A glutamate stands out on this target, projecting from a helix among other acidic side chains, just where a nanobody's CDR2 and CDR3 converge. The target is a DUF2293 domain-containing protein from Pseudovibrio, or possibly one domain of it.

Here is the target: MATKRQRDMATALATLLPHVPYADAQDIKEMANAHHLRHLPPAISLKLCALTHVRHNYTDYDTLMDEGMDRDAARYCVLPEMLDVLDQWGMLITEDELMTDKGQEPLAPNKSC

And here is our starting nanobody: QVQLVETGGGLVQAGGSLRLSCAASGNIFNILAMGWYRQAPGKQRELVAAISRTGRTKYADSVQGRFTISRDNAKNAVYLQMNSLTPEDTAVYFCNALLTAKLTSPNGNGYWGQGTQVTVSS

Predicted structure:
């Protein structure tokens, strides 16, 4: 039996990511339903978790960080792949929005990929 | 279902060149990268080169500077230009279609071609 929050999450997901693959949708919903995120509106938590999910599973972000790249540089270097995946999934998001996350400062693209 | 058709393998003398081609067909919309792996007798399959749908590339150190991967998104095809071949490049070369743009995976995942033999004689 689905709870109201589970139903609201499903509705919000279908609006935010209309073309997300099923397995990715399940992973994103599970992440967004974590206890520390339950105070957020479903759409906000889903957006944050979708960005996190794509960055770690669909780009070389973790490898760049493991090789010592600065966090802001690594986040900048993977933007083309993030935008490609999120656009394919139907999320309306701009490069500027991806470069501005929690912390409210734009990424500084002073390192090349 | 995705099918990968490889062409361009064969026998070549050391110092020679070959160009491998791989065309993807079927349900290709989830393919985010394509690449080439190779496997020599008694060795594990290894990445040779990969290219994302956005054009970012990754090469194995052993082929950097000698091999060039390219992609024609309109034809859903990937090409590997192999120059300055040595006997150590002898292997079965496999086309791989990836469901991620994570090019640094030690194993390709997604879909695989049947493989094409490249033999470099001394």

Numbering runs sequentially along each chain, without an antibody scheme. That glutamate is Glu81, with Asp84 and Gln88 further along the helix and a loop carrying Tyr58, Thr59 and Asp60 nearby. Every structure and outcome you'll see is a computed prediction, untested at the bench.

Each variant makes one swap in the binder and is compared with the baseline, our best design so far.

## L99M

We begin in CDR3, where Leu99 only grazes the target's Tyr58. The predicted affinity for L99M is sharply down, and no reliable pose emerges. So faint a contact doesn't explain that; perhaps leucine supports the loop's shape.

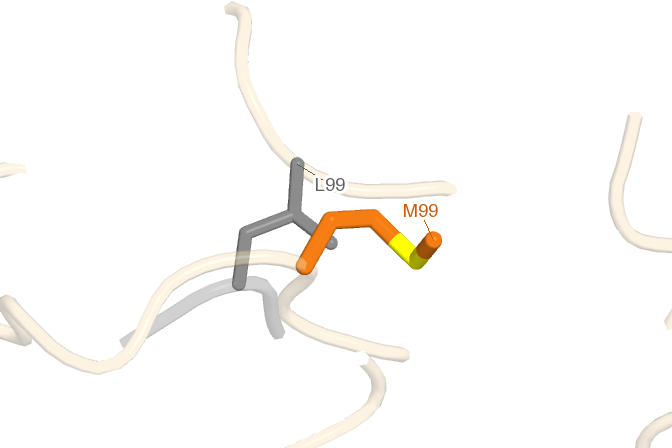
L99M on the earlier pose, with no target residue near enough to draw; close-ups show old side chains gray, new ones orange and target residues blue. Dashes in these pictures mark polar contacts in a single prediction; the text goes by what most predictions agree on, which may be fewer bonds.

## T100N

Next door, Thr100 hydrogen-bonds to the target's Asn57 backbone and rests against Tyr58. T100N on the binder puts predicted binding far below the baseline, with the placement uncertain. Asparagine is also polar, but may lack the compact, branched shape that fits here.

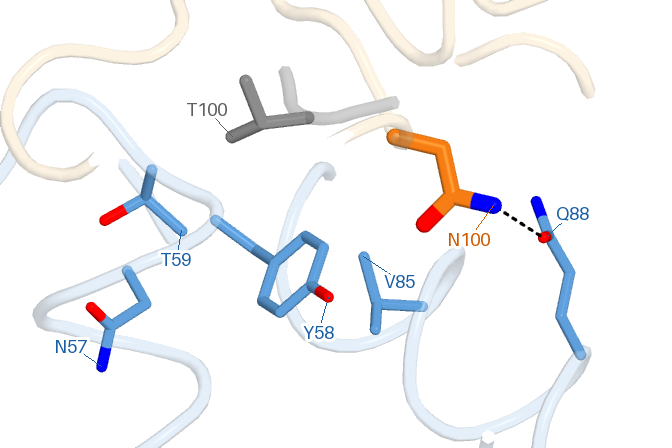
T100N with target Asn57, Tyr58 and Thr59.

## L103Q

Leu103 reaches the target's Asp60 through a backbone hydrogen bond. With L103Q introduced, predicted affinity falls steeply, and the complex can't be modelled with confidence. Glutamine offers the same backbone, so the contacts leave this unexplained.

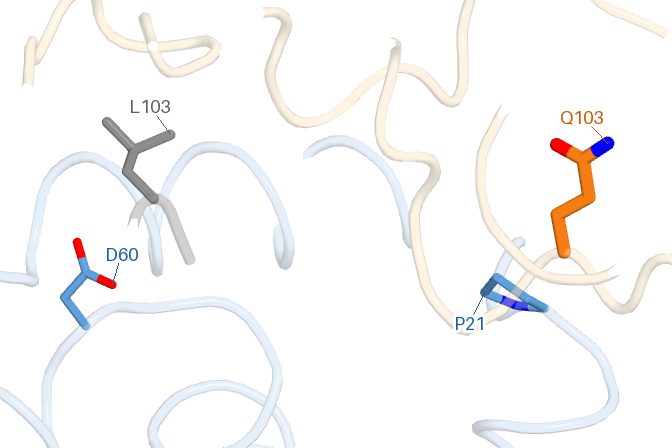
L103Q on the earlier pose, with target Pro21 and Asp60.

## A101S

Ala101 pairs backbone to backbone with the target's Tyr58 and lies against Glu81. For A101S, the affinity prediction is far lower, with no dependable pose. The spot may be too snug for an added hydroxyl.

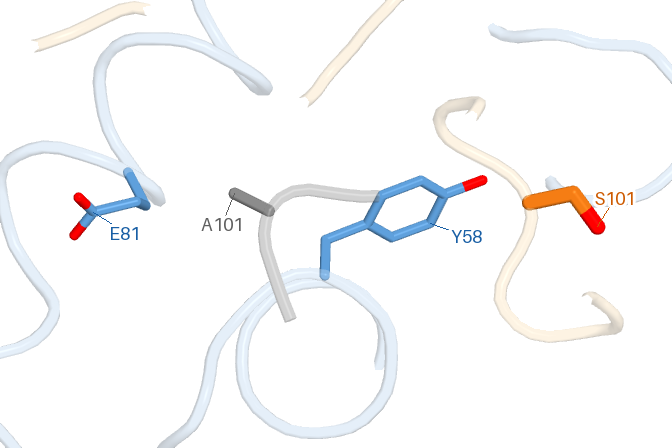
A101S on the earlier pose, with target Tyr58 and Glu81.

## K102M

Lys102 hydrogen-bonds to the target's His56 backbone and leans on Thr59. K102M takes predicted binding well below the baseline and leaves the docking unresolved. Methionine is long and flexible too, but lacks the positive charge that probably suits this acidic site.

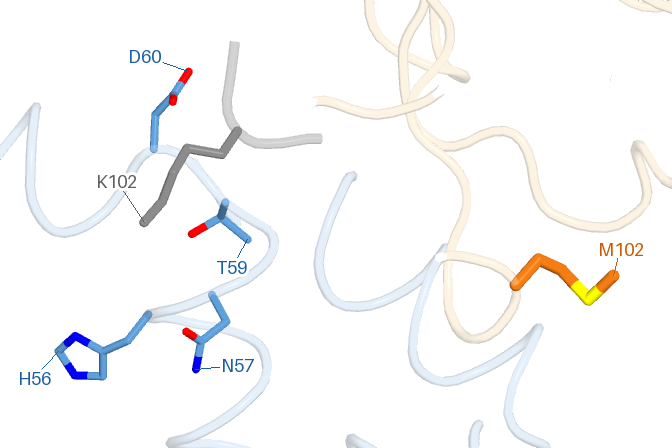
K102M on the earlier pose, with target His56, Asn57, Thr59 and Asp60.

## R53P

In CDR2, Arg53 makes a salt bridge to the target's Asp84 and a hydrogen bond to Gln88. With R53P in place, predicted affinity plunges, and no convincing complex appears. Proline's side chain can supply neither interaction, which is the likely cost.

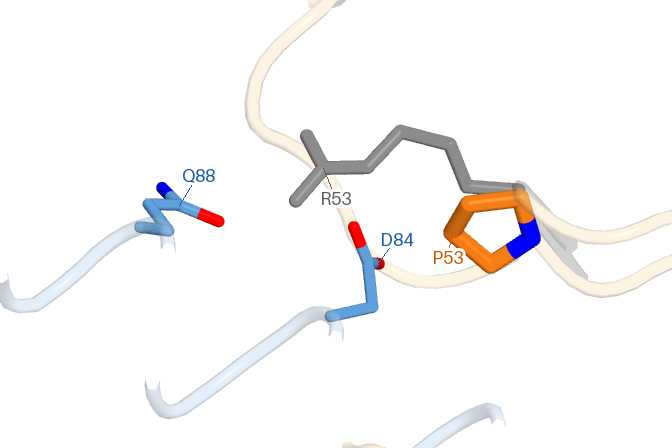
R53P on the earlier pose, with target Asp84 and Gln88.

## S52P

Its neighbour Ser52 hydrogen-bonds to the target's Glu81. The affinity forecast for S52P is steeply down, without a trustworthy pose. Proline restricts the backbone and may distort CDR2.

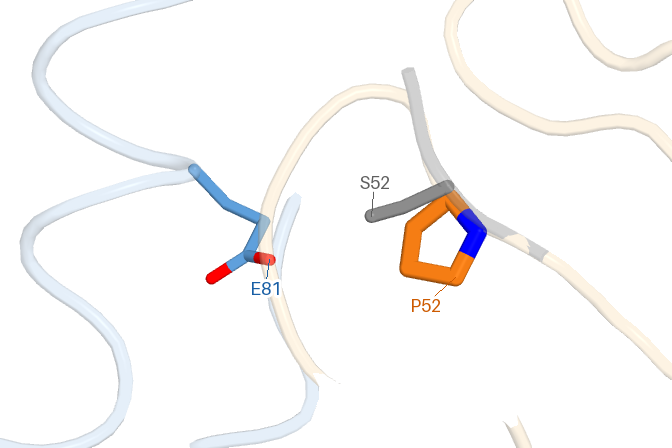
S52P on the earlier pose, with target Glu81.

## L98N

Back in CDR3, Leu98 has no lasting contact with the target. L98N lifts predicted binding above the baseline, so we carry it forward.

Asn98 makes no lasting contact either. Meanwhile, Thr100 loses its bond to the target's Asn57 backbone, and Thr104 its backbone bond to Asp60. The contacts don't explain the gain, which might come from how CDR3 settles.

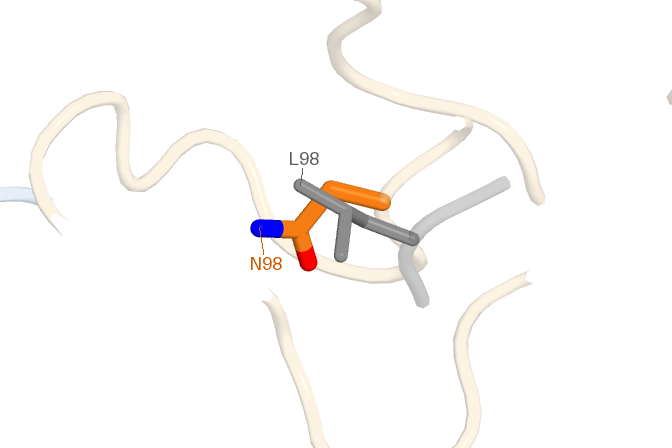
L98N, with no target residue near enough to draw.

## T54S

In CDR2, Thr54 nestles against the target's Pro80 and Asp84 and hydrogen-bonds to Glu81. With T54S introduced, predicted affinity falls.

Serine keeps the Glu81 bond and adds hydrogen bonding to Asp84, but the packing goes, as does the salt bridge from the binder's Arg53. Threonine's methyl group seems worth more than the added polar contact.

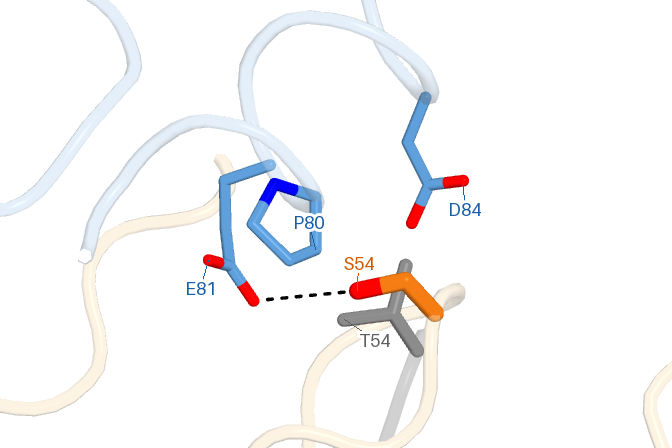
T54S with target Pro80, Glu81 and Asp84.

## N30R

Over in CDR1, Asn30 hydrogen-bonds to the target's Gln88. Predicted affinity for N30R is about level, and we keep the baseline.

Arginine reaches instead to the target's His19 backbone and Pro21, while the binder's Arg53 also lets go of Gln88. The gains and losses appear to cancel.

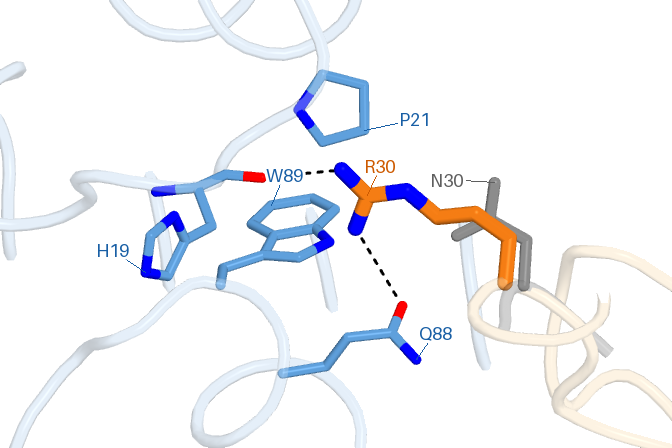
N30R with target His19, Pro21, Gln88 and Trp89.

## F29D

Phe29 hydrogen-bonds through its backbone to the target's Gln88. F29D moves predicted binding below the baseline. That bond survives, so the contacts give no reason. The ring may support CDR1, or a negative charge may be unwelcome near an acidic surface.

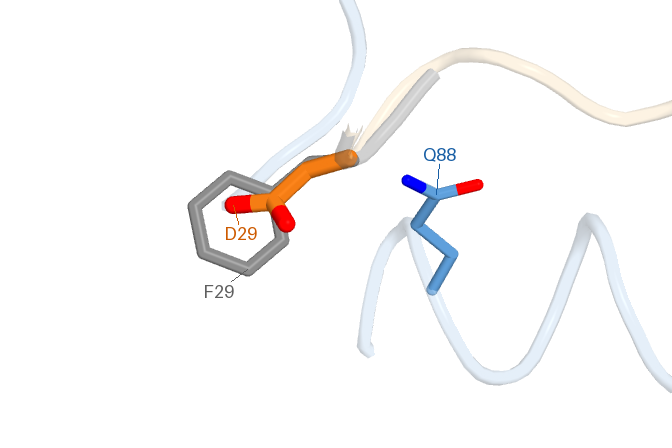
F29D with target Gln88.

## L32I

Also in CDR1, Leu32 sits against the target's Tyr58. With L32I, predicted affinity drops heavily, and the binder finds no clear placement. These side chains are isomers, so shape is the likely issue: isoleucine branches closer to the backbone.

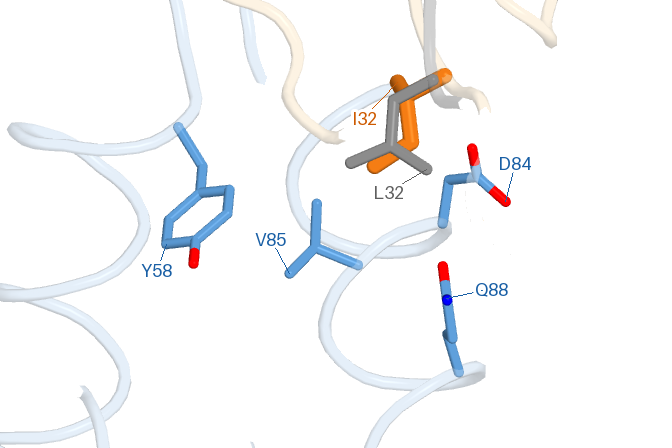
L32I on the earlier pose, with target Tyr58, Asp84, Val85 and Gln88.

## K102N

In the current baseline, CDR3's Lys102 lies along the target's Asn57 and Thr59. The call on K102N is much weaker predicted affinity, with the pose in doubt. Asparagine is polar but short and neutral, so polarity alone apparently can't replace lysine.

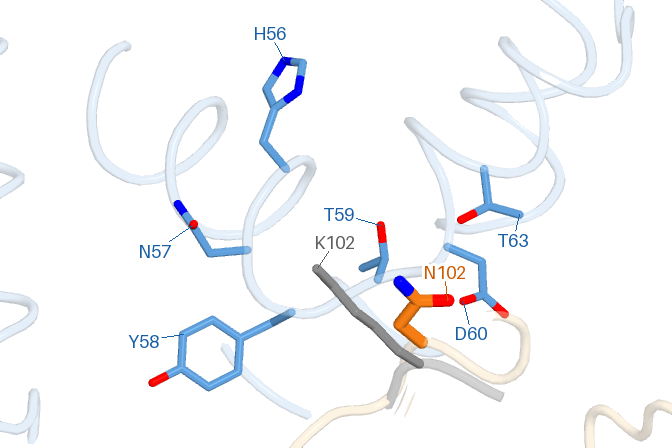
K102N on the earlier pose, with target His56, Asn57, Thr59 and Asp60.

## T54I

We return to CDR2's Thr54, packed against the target's Pro80 and Asp84 and bonded to Glu81. T54I leaves predicted binding far behind the baseline, with no secure pose. Isoleucine keeps the branching but adds bulk and drops the hydroxyl. Taken with serine, this suggests the position needs both a close fit and a hydrogen bond.

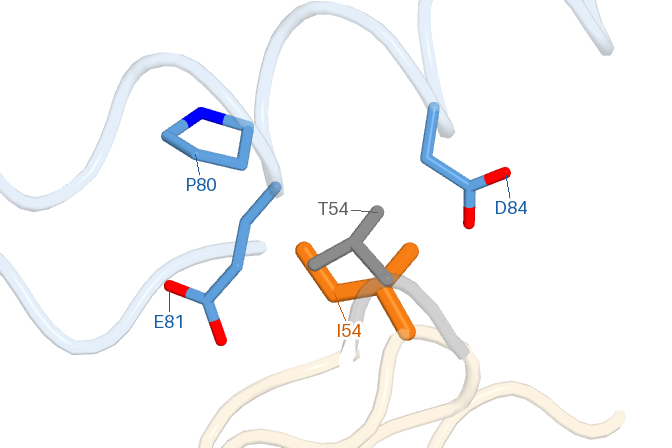
T54I with target Pro80, Glu81 and Asp84.

## T100Y

CDR3's Thr100 still rests on the target's Tyr58. Once T100Y is introduced, predicted affinity falls a long way, and the arrangement is uncertain. The ring may be too large, and the asparagine result also points to a preference for threonine's shape.

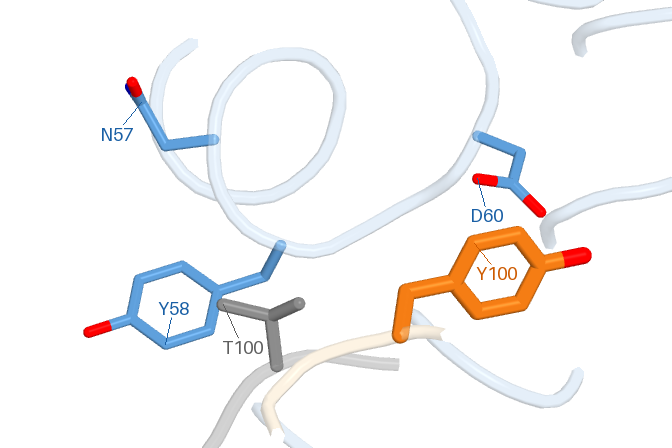
T100Y on the earlier pose, with target Asn57, Tyr58 and Asp60.

## K102L

Again we take Lys102, against the target's Asn57 and Thr59. Predicted affinity for K102L is sharply down, and no firm pose results. Leucine, methionine and asparagine all remove the charged amine, making it the likeliest missing ingredient.

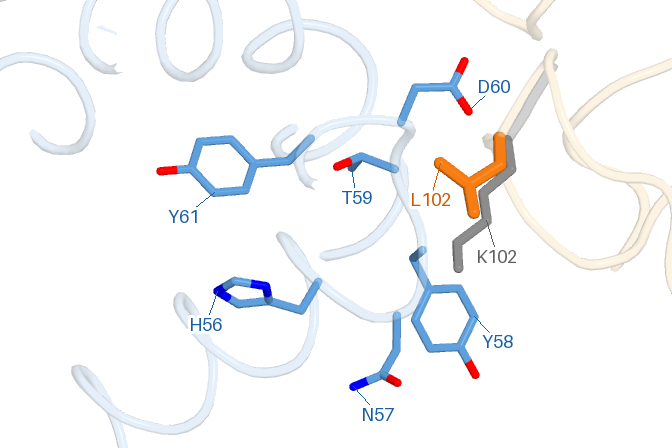
K102L on the earlier pose, with target His56, Asn57, Thr59 and Asp60.

## L103D

Beside it, Leu103 keeps its backbone bond to the target's Asp60. L103D puts predicted binding far under the baseline, without a credible complex. Repulsion from Asp60 could contribute, but neutral glutamine also fared badly, so losing the hydrophobic side chain may matter more.

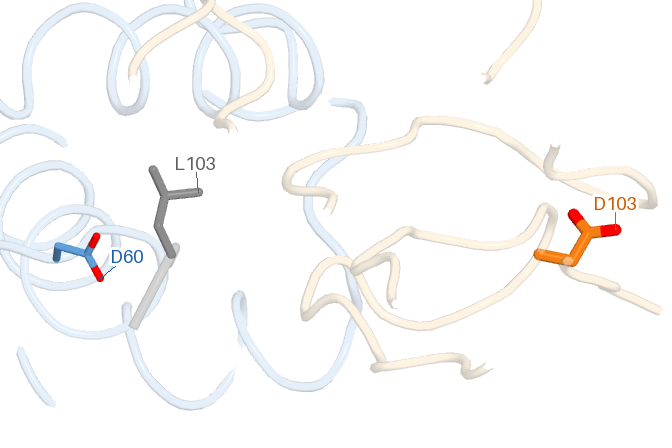
L103D on the earlier pose, with target Asp60.

## S52Y

In CDR2, Ser52 still hydrogen-bonds to the target's Glu81. With S52Y introduced, predicted affinity rises, and this variant becomes the baseline, with Asn98 retained.

Tyrosine packs against Glu81 and hydrogen-bonds to Asp60, probably helping by spanning the target's helix and loop. The binder's Leu32 now meets Val85, and Thr54 packs against Glu81. In exchange, Ala101 leaves Tyr58 and Glu81, and Lys102 leaves Thr59. Serine's own bond is evidently dispensable, which fits proline's trouble lying in the backbone.

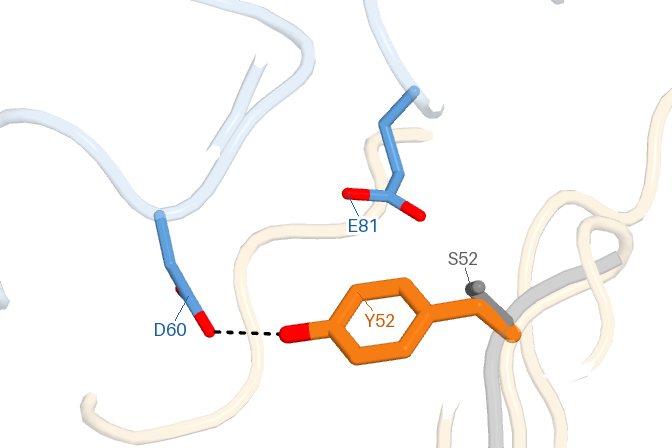
S52Y with target Asp60 and Glu81.

## R53H

Arg53, next along CDR2, holds its salt bridge to the target's Asp84 and its bond to Gln88. The predicted affinity for R53H is far lower.

Histidine lies against Asp84 and Gln88 and bonds to Asp87, but makes no salt bridge. The binder's Tyr52 trades Asp60 for a bond to Glu81 and packing against Asp84. Thr54 leaves Pro80 and bonds to Asp84, while Asn30 loses Gln88. As with proline, arginine's reach and charge seem hard to replace.

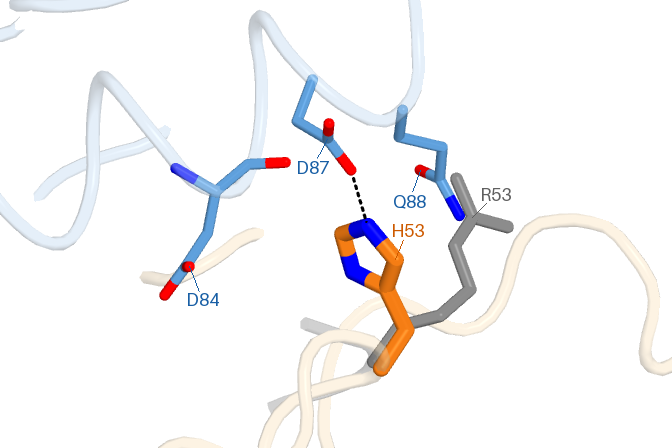
R53H, with the old binder laid onto the new pose, beside target Asp84, Asp87 and Gln88.

## The design and its target

Our best design carries L98N and S52Y. It is predicted to bind far better than the start, though its modelled interface is only moderately confident.

Here is its sequence: QVQLVETGGGLVQAGGSLRLSCAASGNIFNILAMGWYRQAPGKQRELVAAIYRTGRTKYADSVQGRFTISRDNAKNAVYLQMNSLTPEDTAVYFCNANLTAKLTSPNGNGYWGQGTQVTVSS

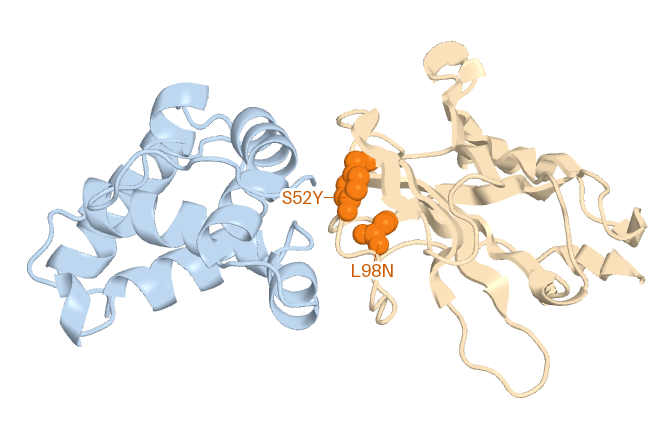
The final complex, target pale blue and binder pale orange, with changed side chains as orange spheres.

So what does this target want? Along its helix, the predictions favor a CDR2 with tyrosine at 52 spanning Glu81 and Asp60, arginine at 53 for Asp84 and Gln88, and threonine at 54 fitting Pro80, Glu81 and Asp84. The binder's Arg56, never varied, forms a salt bridge with Glu81.

Along the target's loop, they favor compact threonine at binder position 100 against Tyr58, positively charged lysine at 102 by His56 and Asn57, and leucine at 103 with its backbone bonded to Asp60. The binder's Thr104, also unvaried, holds Thr63. Supporting these are Phe29, Leu32, Asn98, Leu99 and a small Ala101, while position 30 tolerates asparagine or arginine.

The predictions argue against proline at 52 or 53, aspartate at 29 or 103, and giving up the positive charge at 53 or 102. They also counsel care with conservative-looking swaps, since even leucine to isoleucine can be costly here.